Interviewer: The target is a 4-oxalocrotonate tautomerase-like domain-containing protein.

Target sequence: MPCVEIKIIEGELSKEETRKLITDVTDVFVSYLGENMRSCIWVIVQEIKDGNFGAGGQVCELKDIRAIQAGTTEKAE

Starting minibinder: SRWRIPRVTLDPDGRLRLDGELSAGDGGIVTVSIRLLMEVPPDATPEEIARIIRIAEEIAAELARLISDLLN

Structure prediction before any mutation:
């Protein structure tokens, strides 16, 4: 069965954004594999507790992600 | 932000694995990690395996665009 695992930091997406993500990812698979496969497609969204993710020995927190997103959003506007 | 699809691999147990990450900035923090697992029939021909790999790569590319749009 096709399976997508998506890891996010807790609070990164709202409940509604998470629901939309699951639906949209499923639709992408169906567009390539056919409607018959819809019930066989698993999408798993795993929340990582804030403070429990690190890269290169540096803890990555939601506040760090929000700072990056704010910079990107301001540039786009 | 940039999306990179690192590679498609066929595991010894017959599973196709794609690992993709969305990076925020140069050498930045990984905010979303996607693992795509698709099973390949154990008796699949090389042509069938190649086709499944191409489909998996196209799906991964579409997912990268979708998630990048959501995070921006």
């Amino acid at each position: 069965m096709p399976c997508v695992e998506i890891k996010i930091i807790e609070g990164e997406l709202s409940k509604e954004e998470t629901r939309k993500l699951i639906t949209d990812v499923t639709d992408v698979f169906v567009s390539y594999l056919g409607e018959n496969m819809r019930s066989c497609i698993w999408v798993i969204v795993q929340e990582i507790k804030d403070g429990n993710f690190g890269a290169g020995g540096q803890v990555c927190e939601l506040k760090d992600i929000r700072a990056i997103q704010a910079g990107t959003t301001e540039k786009a506007e | 932000s940039r999306w990179r699809i690192p590679r498609v691999t066929l595991d010894p147990d017959g599973r196709l694995r794609l690992d993709g990450e969305l990076s925020a900035g140069d050498g930045g923090i990984v905010t979303v990690s996607i693992r795509l697992l698709m099973e390949v029939p154990p008796d699949a021909t090389p042509e069938e395996i190649a086709r499944i790999i191409r489909i998996a790569e196209e799906i991964a590319a579409e997912l990268a665009r979708l998630i990048s749009d959501l995070l921006n």

Designer: All structures and binding effects here are predicted by computation, not measured.

Interviewer: The first candidate combines I29R and L36V in the binder's fourth strand. I29 rests against target C60, and L36 against target F29. What happens?

Designer: Predicted binding is about the same, so the starting design remains the current lead. Both contacts survive, while R29 adds a hydrogen bond to target Q58 and V36 reaches target V4, with no apparent net benefit.

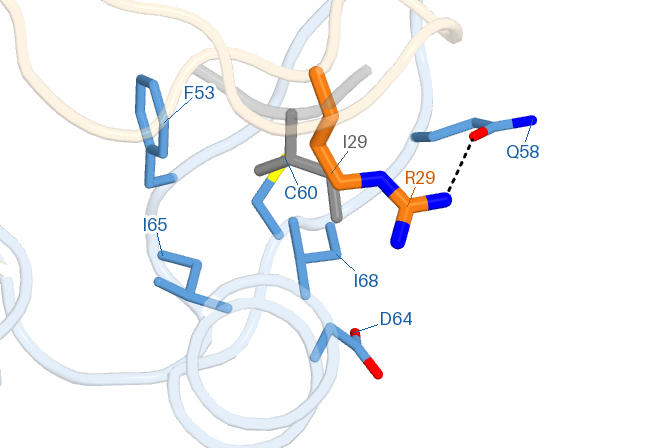
I29R near target Q58 and C60, with the old side chain gray, the new one orange and target residues blue. Throughout, dashed lines are the polar contacts of just the one model drawn; some don't hold up in repeat predictions, and the text doesn't count them.

Interviewer: What about S33E with E58V? Binder S33 makes a backbone hydrogen bond with target K7, and E58, on the binder's helix, touches target Y32.

Designer: The pair leaves predicted binding level and is set aside. E33 adds a salt bridge to K7, and V58 still meets Y32. Binder R35 now sits near the similarly positive K7, which may offset the attraction.

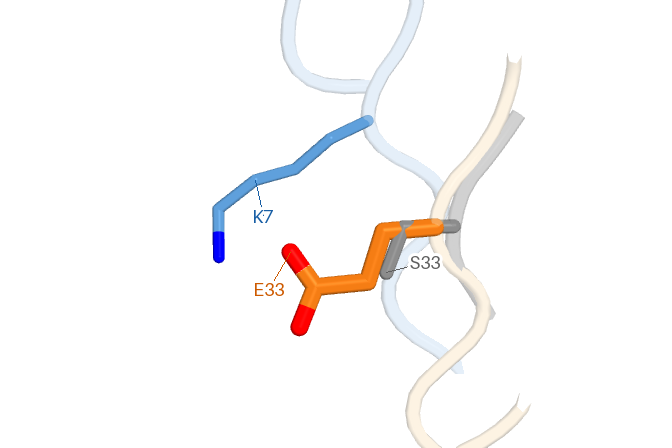
S33E beside target K7.

Interviewer: And R35K, where the binder's backbone pairs with target E5?

Designer: No real change is predicted. Lysine keeps the positive charge and the backbone hydrogen bond, which needs no particular side chain.

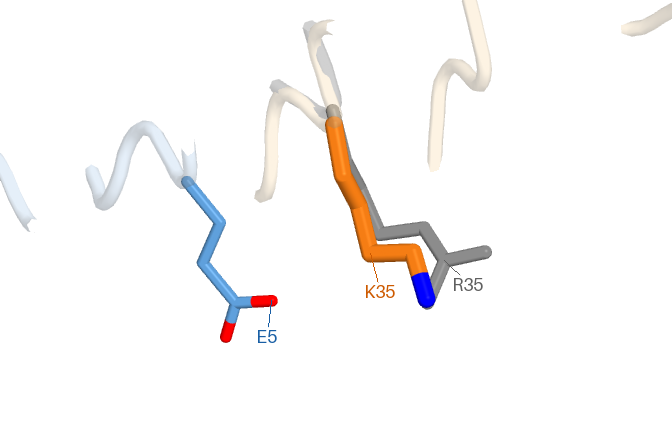
R35K beside target E5.

Interviewer: A24, in the binder's third strand, touches target I68. What does A24G do?

Designer: Modelled binding holds steady. Glycine has no lasting contact with the target, suggesting that alanine's methyl group contributes little.

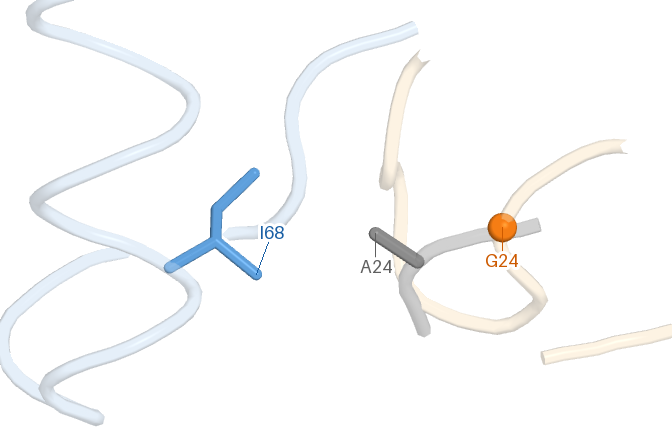
A24G beside target I68.

Interviewer: On the binder's helix, L63 lies against target V25 and V28, while I67 grazes target L21. How does L63M with I67R fare?

Designer: It is predicted to impair binding, and no reliable bound arrangement emerges. Putting arginine's charge near a hydrophobic surface may be costly, but neither replacement can be blamed alone.

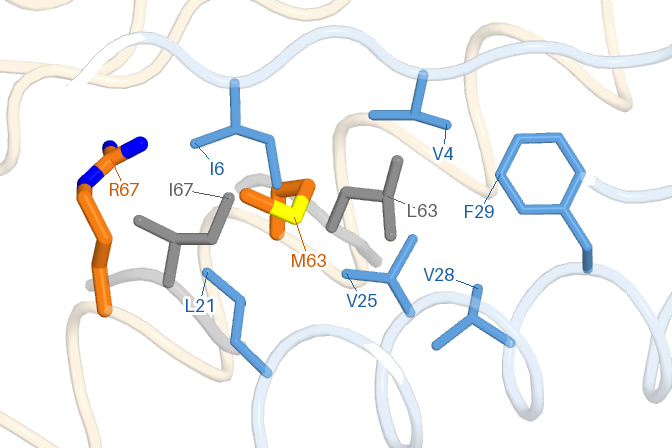
L63M and I67R overlaid on the earlier design's pose, near target L21, V25 and V28.

Interviewer: What if binder E58, next to target Y32, takes the replacement E58W?

Designer: Tryptophan is predicted to impair binding. The candidate cannot be placed with confidence, so contacts offer no explanation, though the large ring may be hard to accommodate.

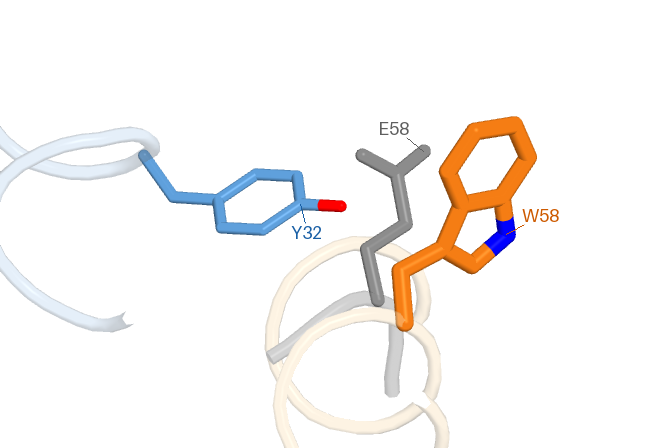
E58W beside target Y32.

Interviewer: Further along the helix, L66 meets target D24. What about L66K?

Designer: Binding is expected to stay much the same. Lysine lies against target D24 and V28 without forming a salt bridge, so its hydrocarbon stem may simply stand in for leucine.

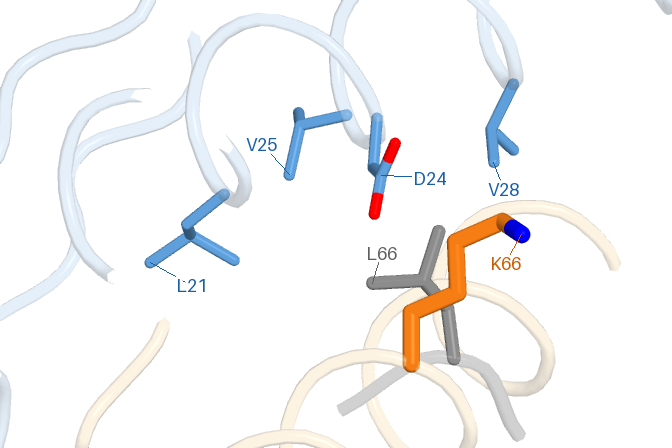
L66K near target D24 and V28.

Interviewer: Back at binder S33, the backbone partner of target K7, what does S33L do?

Designer: It is predicted to improve binding greatly, and this candidate becomes the current lead. Leucine keeps the hydrogen bond and packs against target K7 and F53. Binder V30, V32 and I67 also gain contacts with target A55, I8 and I6, respectively. A hydrophobic side chain probably suits the phenyl ring and lysine stem better than serine or glutamate does.

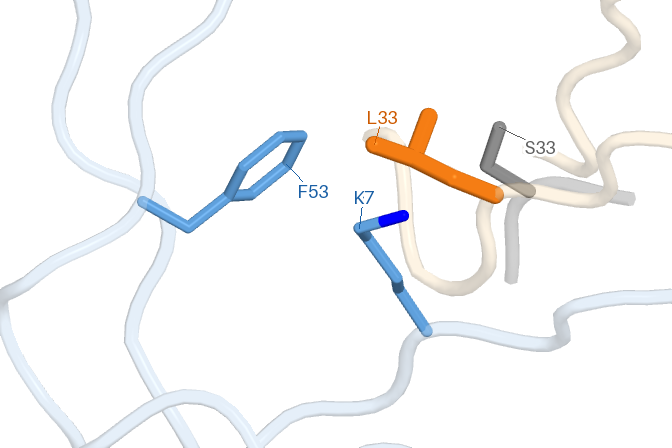
S33L with target K7 and F53.

Interviewer: With L33 carried forward, how does E62Y fare? That helix glutamate touches target V28.

Designer: The prediction is impaired binding. Tyrosine still touches V28, so the contacts leave the loss unexplained.

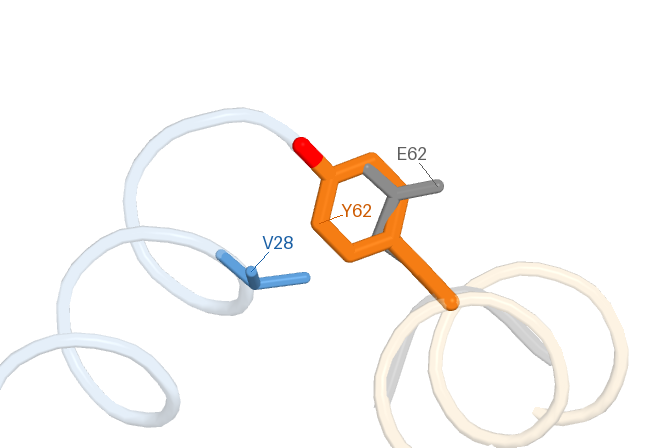
E62Y beside target V28.

Interviewer: Binder L63 now contacts target V4, V25 and V28. What about L63I?

Designer: This replacement is predicted to improve binding and joins S33L in the current lead. Isoleucine keeps V4 and V25 but trades V28 for target F29, while binder L70 gains target E17. Branching closer to the backbone may fit better between the target's strand and helix.

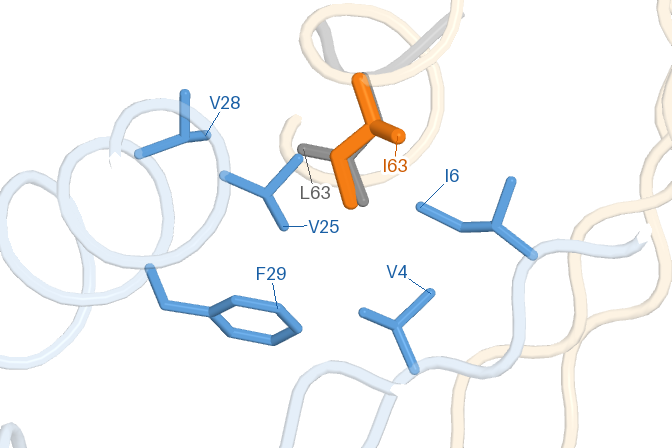
L63I among target V4, V25, V28 and F29.

Interviewer: Binder L37 pairs through its backbone with target C3. Does L37I matter?

Designer: Hardly, by prediction, so leucine stays. The same hydrogen bond forms, apparently regardless of side-chain branching.

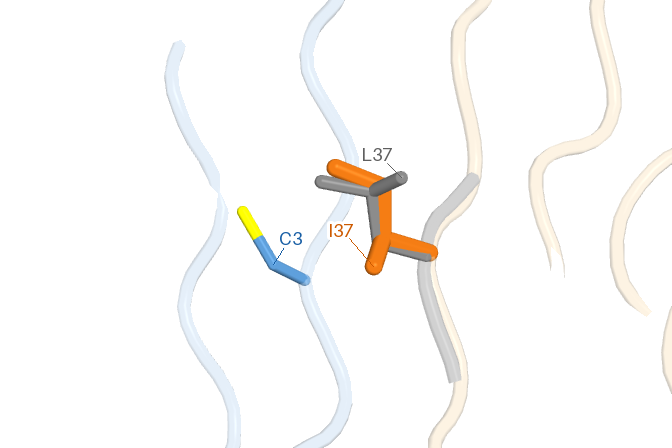
L37I beside target C3.

Interviewer: And I55K, at a helix position resting on target Y32?

Designer: Computed binding is essentially unchanged. Lysine also meets Y32, plausibly laying its stem along the ring.

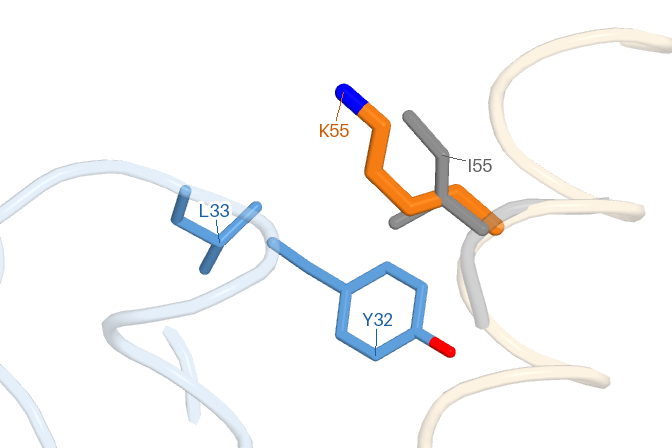
I55K near target Y32 and L33.

Interviewer: One turn along, binder I59 sits among target V28, F29 and Y32. What does I59Y do?

Designer: It is predicted to impair binding. Tyrosine retains F29 and Y32 but loses V28, and binder E58 loses Y32. The larger ring may disturb how the two helices meet.

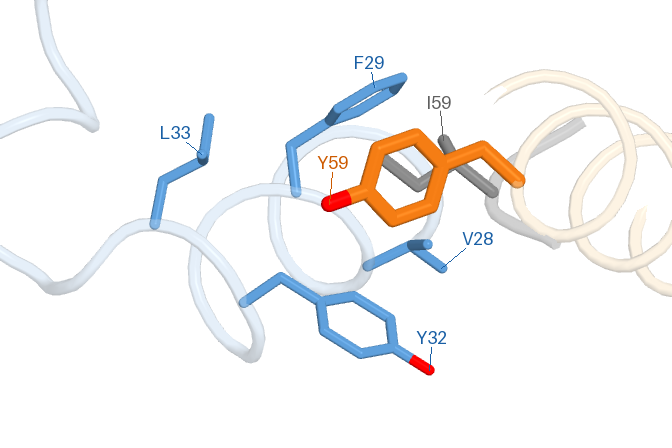
I59Y among target V28, F29 and Y32.

Interviewer: What about L37V, again at the backbone pairing with target C3?

Designer: That candidate is predicted to bind about as well as the current lead. The hydrogen bond persists, again suggesting that the backbone does the work.

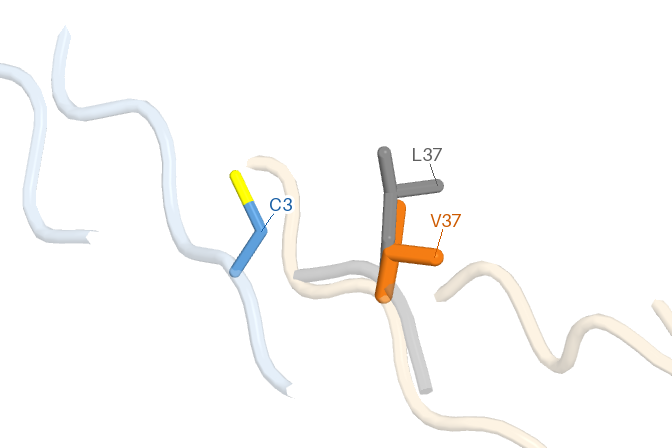
L37V beside target C3.

Interviewer: And R35Y, at the backbone pairing with target E5?

Designer: Predicted binding barely moves, so arginine stays. Tyrosine keeps the pairing and adds packing against target E5 and K7, but covering charged residues may offer little reward.

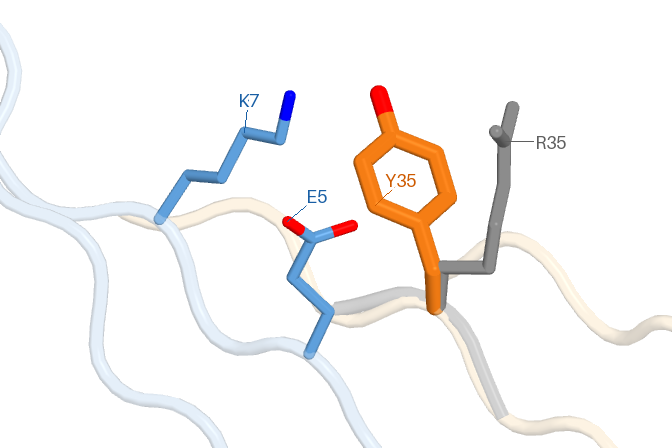
R35Y with target E5 and K7.

Interviewer: Binder A24 touches target I68, and T31, on the fourth strand, touches target I65. How does A24I with T31A fare?

Designer: Together they are predicted to improve binding, and both enter the current lead. I24 spans I65 and I68, while A31 still touches I65. Isoleucine may cover this hydrophobic helix face more fully as alanine makes room, though their contributions cannot be separated.

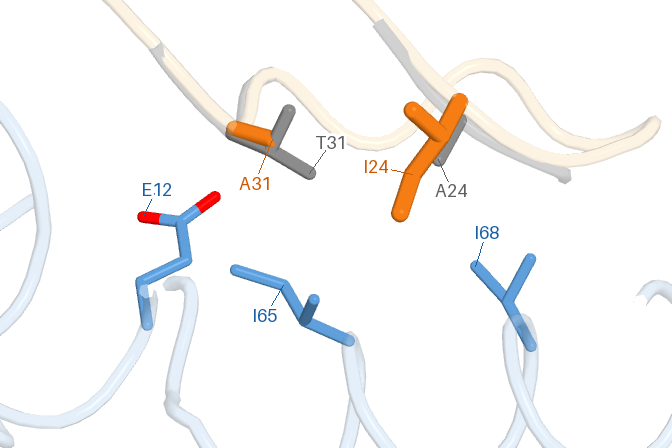
A24I and T31A near target I65 and I68.

Interviewer: Near the end of the binder's helix, L71 lies against target E12 and has a backbone hydrogen bond to target Q69. What about L71K?

Designer: Lysine is predicted to impair binding severely. It only brushes Q69, binder I24 loses target I65, and binder I29 loses target C60 and D64. Although E12 offers an opposite charge, leucine's packing seems more valuable, perhaps because it helps seat that stretch of the target.

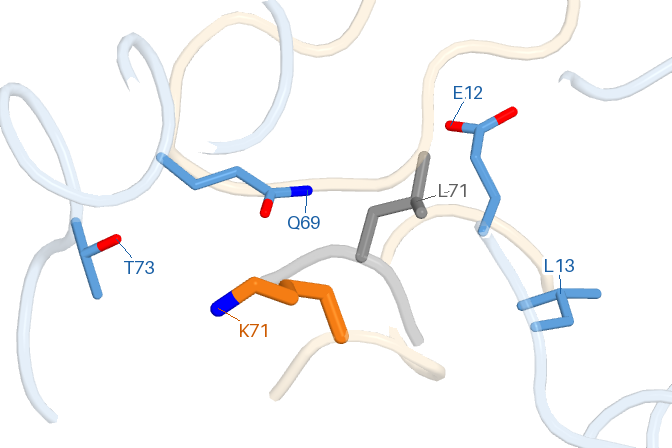
L71K near target E12, L13 and Q69.

Interviewer: What does E58I do to the binder's contact with target Y32?

Designer: The predicted effect on binding is neutral. Isoleucine keeps the contact, and binder E62 gains a hydrogen bond to Y32 as binder I55 loses touch with it. Position 58 seems to tolerate moderately sized side chains.

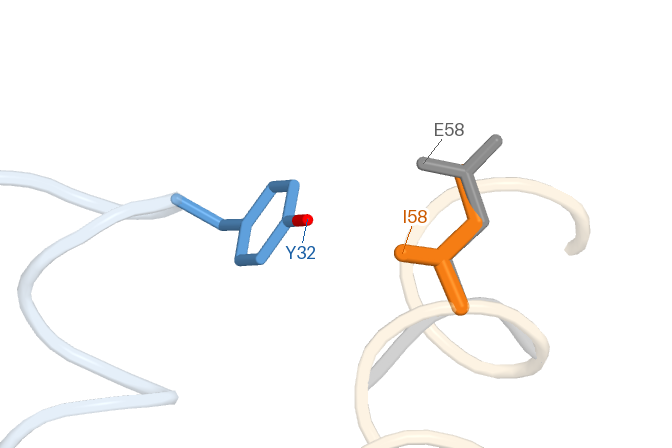
E58I beside target Y32.

Interviewer: And I59W, where the binder's isoleucine now touches target F29 and Y32?

Designer: Impaired binding is predicted. Tryptophan additionally reaches target P2 and L33, but binder I55 and E58 lose Y32, and binder L70 loses target L13. As with tyrosine, bulk here probably displaces other contacts.

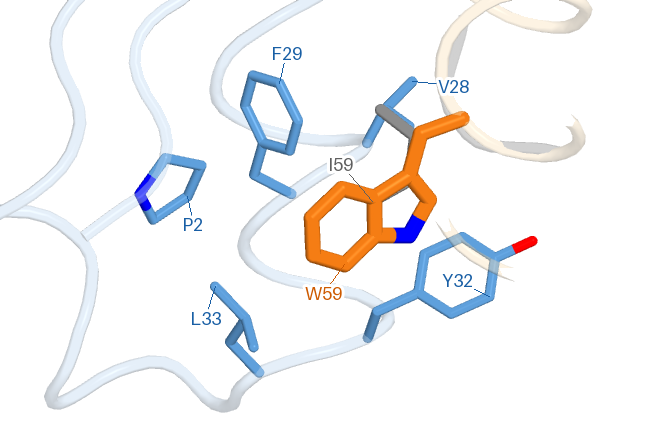
I59W among target P2, F29, Y32 and L33.

Interviewer: Which candidate is best overall?

Designer: The one carrying A24I, T31A, S33L and L63I. It is predicted to bind far better than the starting design, with a confidently modelled interface.

Its sequence: SRWRIPRVTLDPDGRLRLDGELSIGDGGIVAVLIRLLMEVPPDATPEEIARIIRIAEEIAAEIARLISDLLN

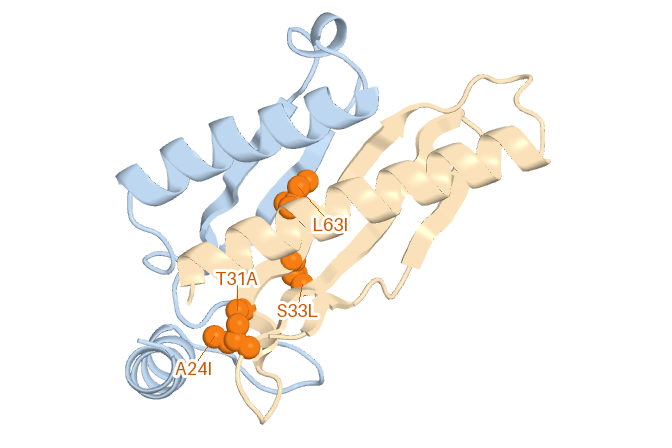
The whole final complex, with the target pale blue, the binder pale orange and the side chains from A24I, T31A, S33L and L63I as orange spheres.

Interviewer: What does this target want from a binder?

Designer: The predictions favor a paired strand flanked by well-fitted hydrophobic side chains. Binder positions 33, 35 and 37 make backbone hydrogen bonds with target K7, E5 and C3. Positions 35 and 37 accept several side chains, whereas 33 favors leucine, which reaches target F53. Binder I24 with A31 suits target I65 and I68.

Along the binder's helix, the predictions favor aliphatic residues: isoleucine at 59 against target F29 and Y32, isoleucine at 63 against target V4, V25 and F29, and leucine at 71 beside target E12. Binder I67 and L70 extend that surface over target L21, while 55 and 66 tolerate lysine.

They argue against the large aromatics tried at binder 58, 59 and 62, the L63M and I67R combination, and especially lysine at 71. Extra contacts alone do not ensure better predicted binding, particularly when existing ones are lost.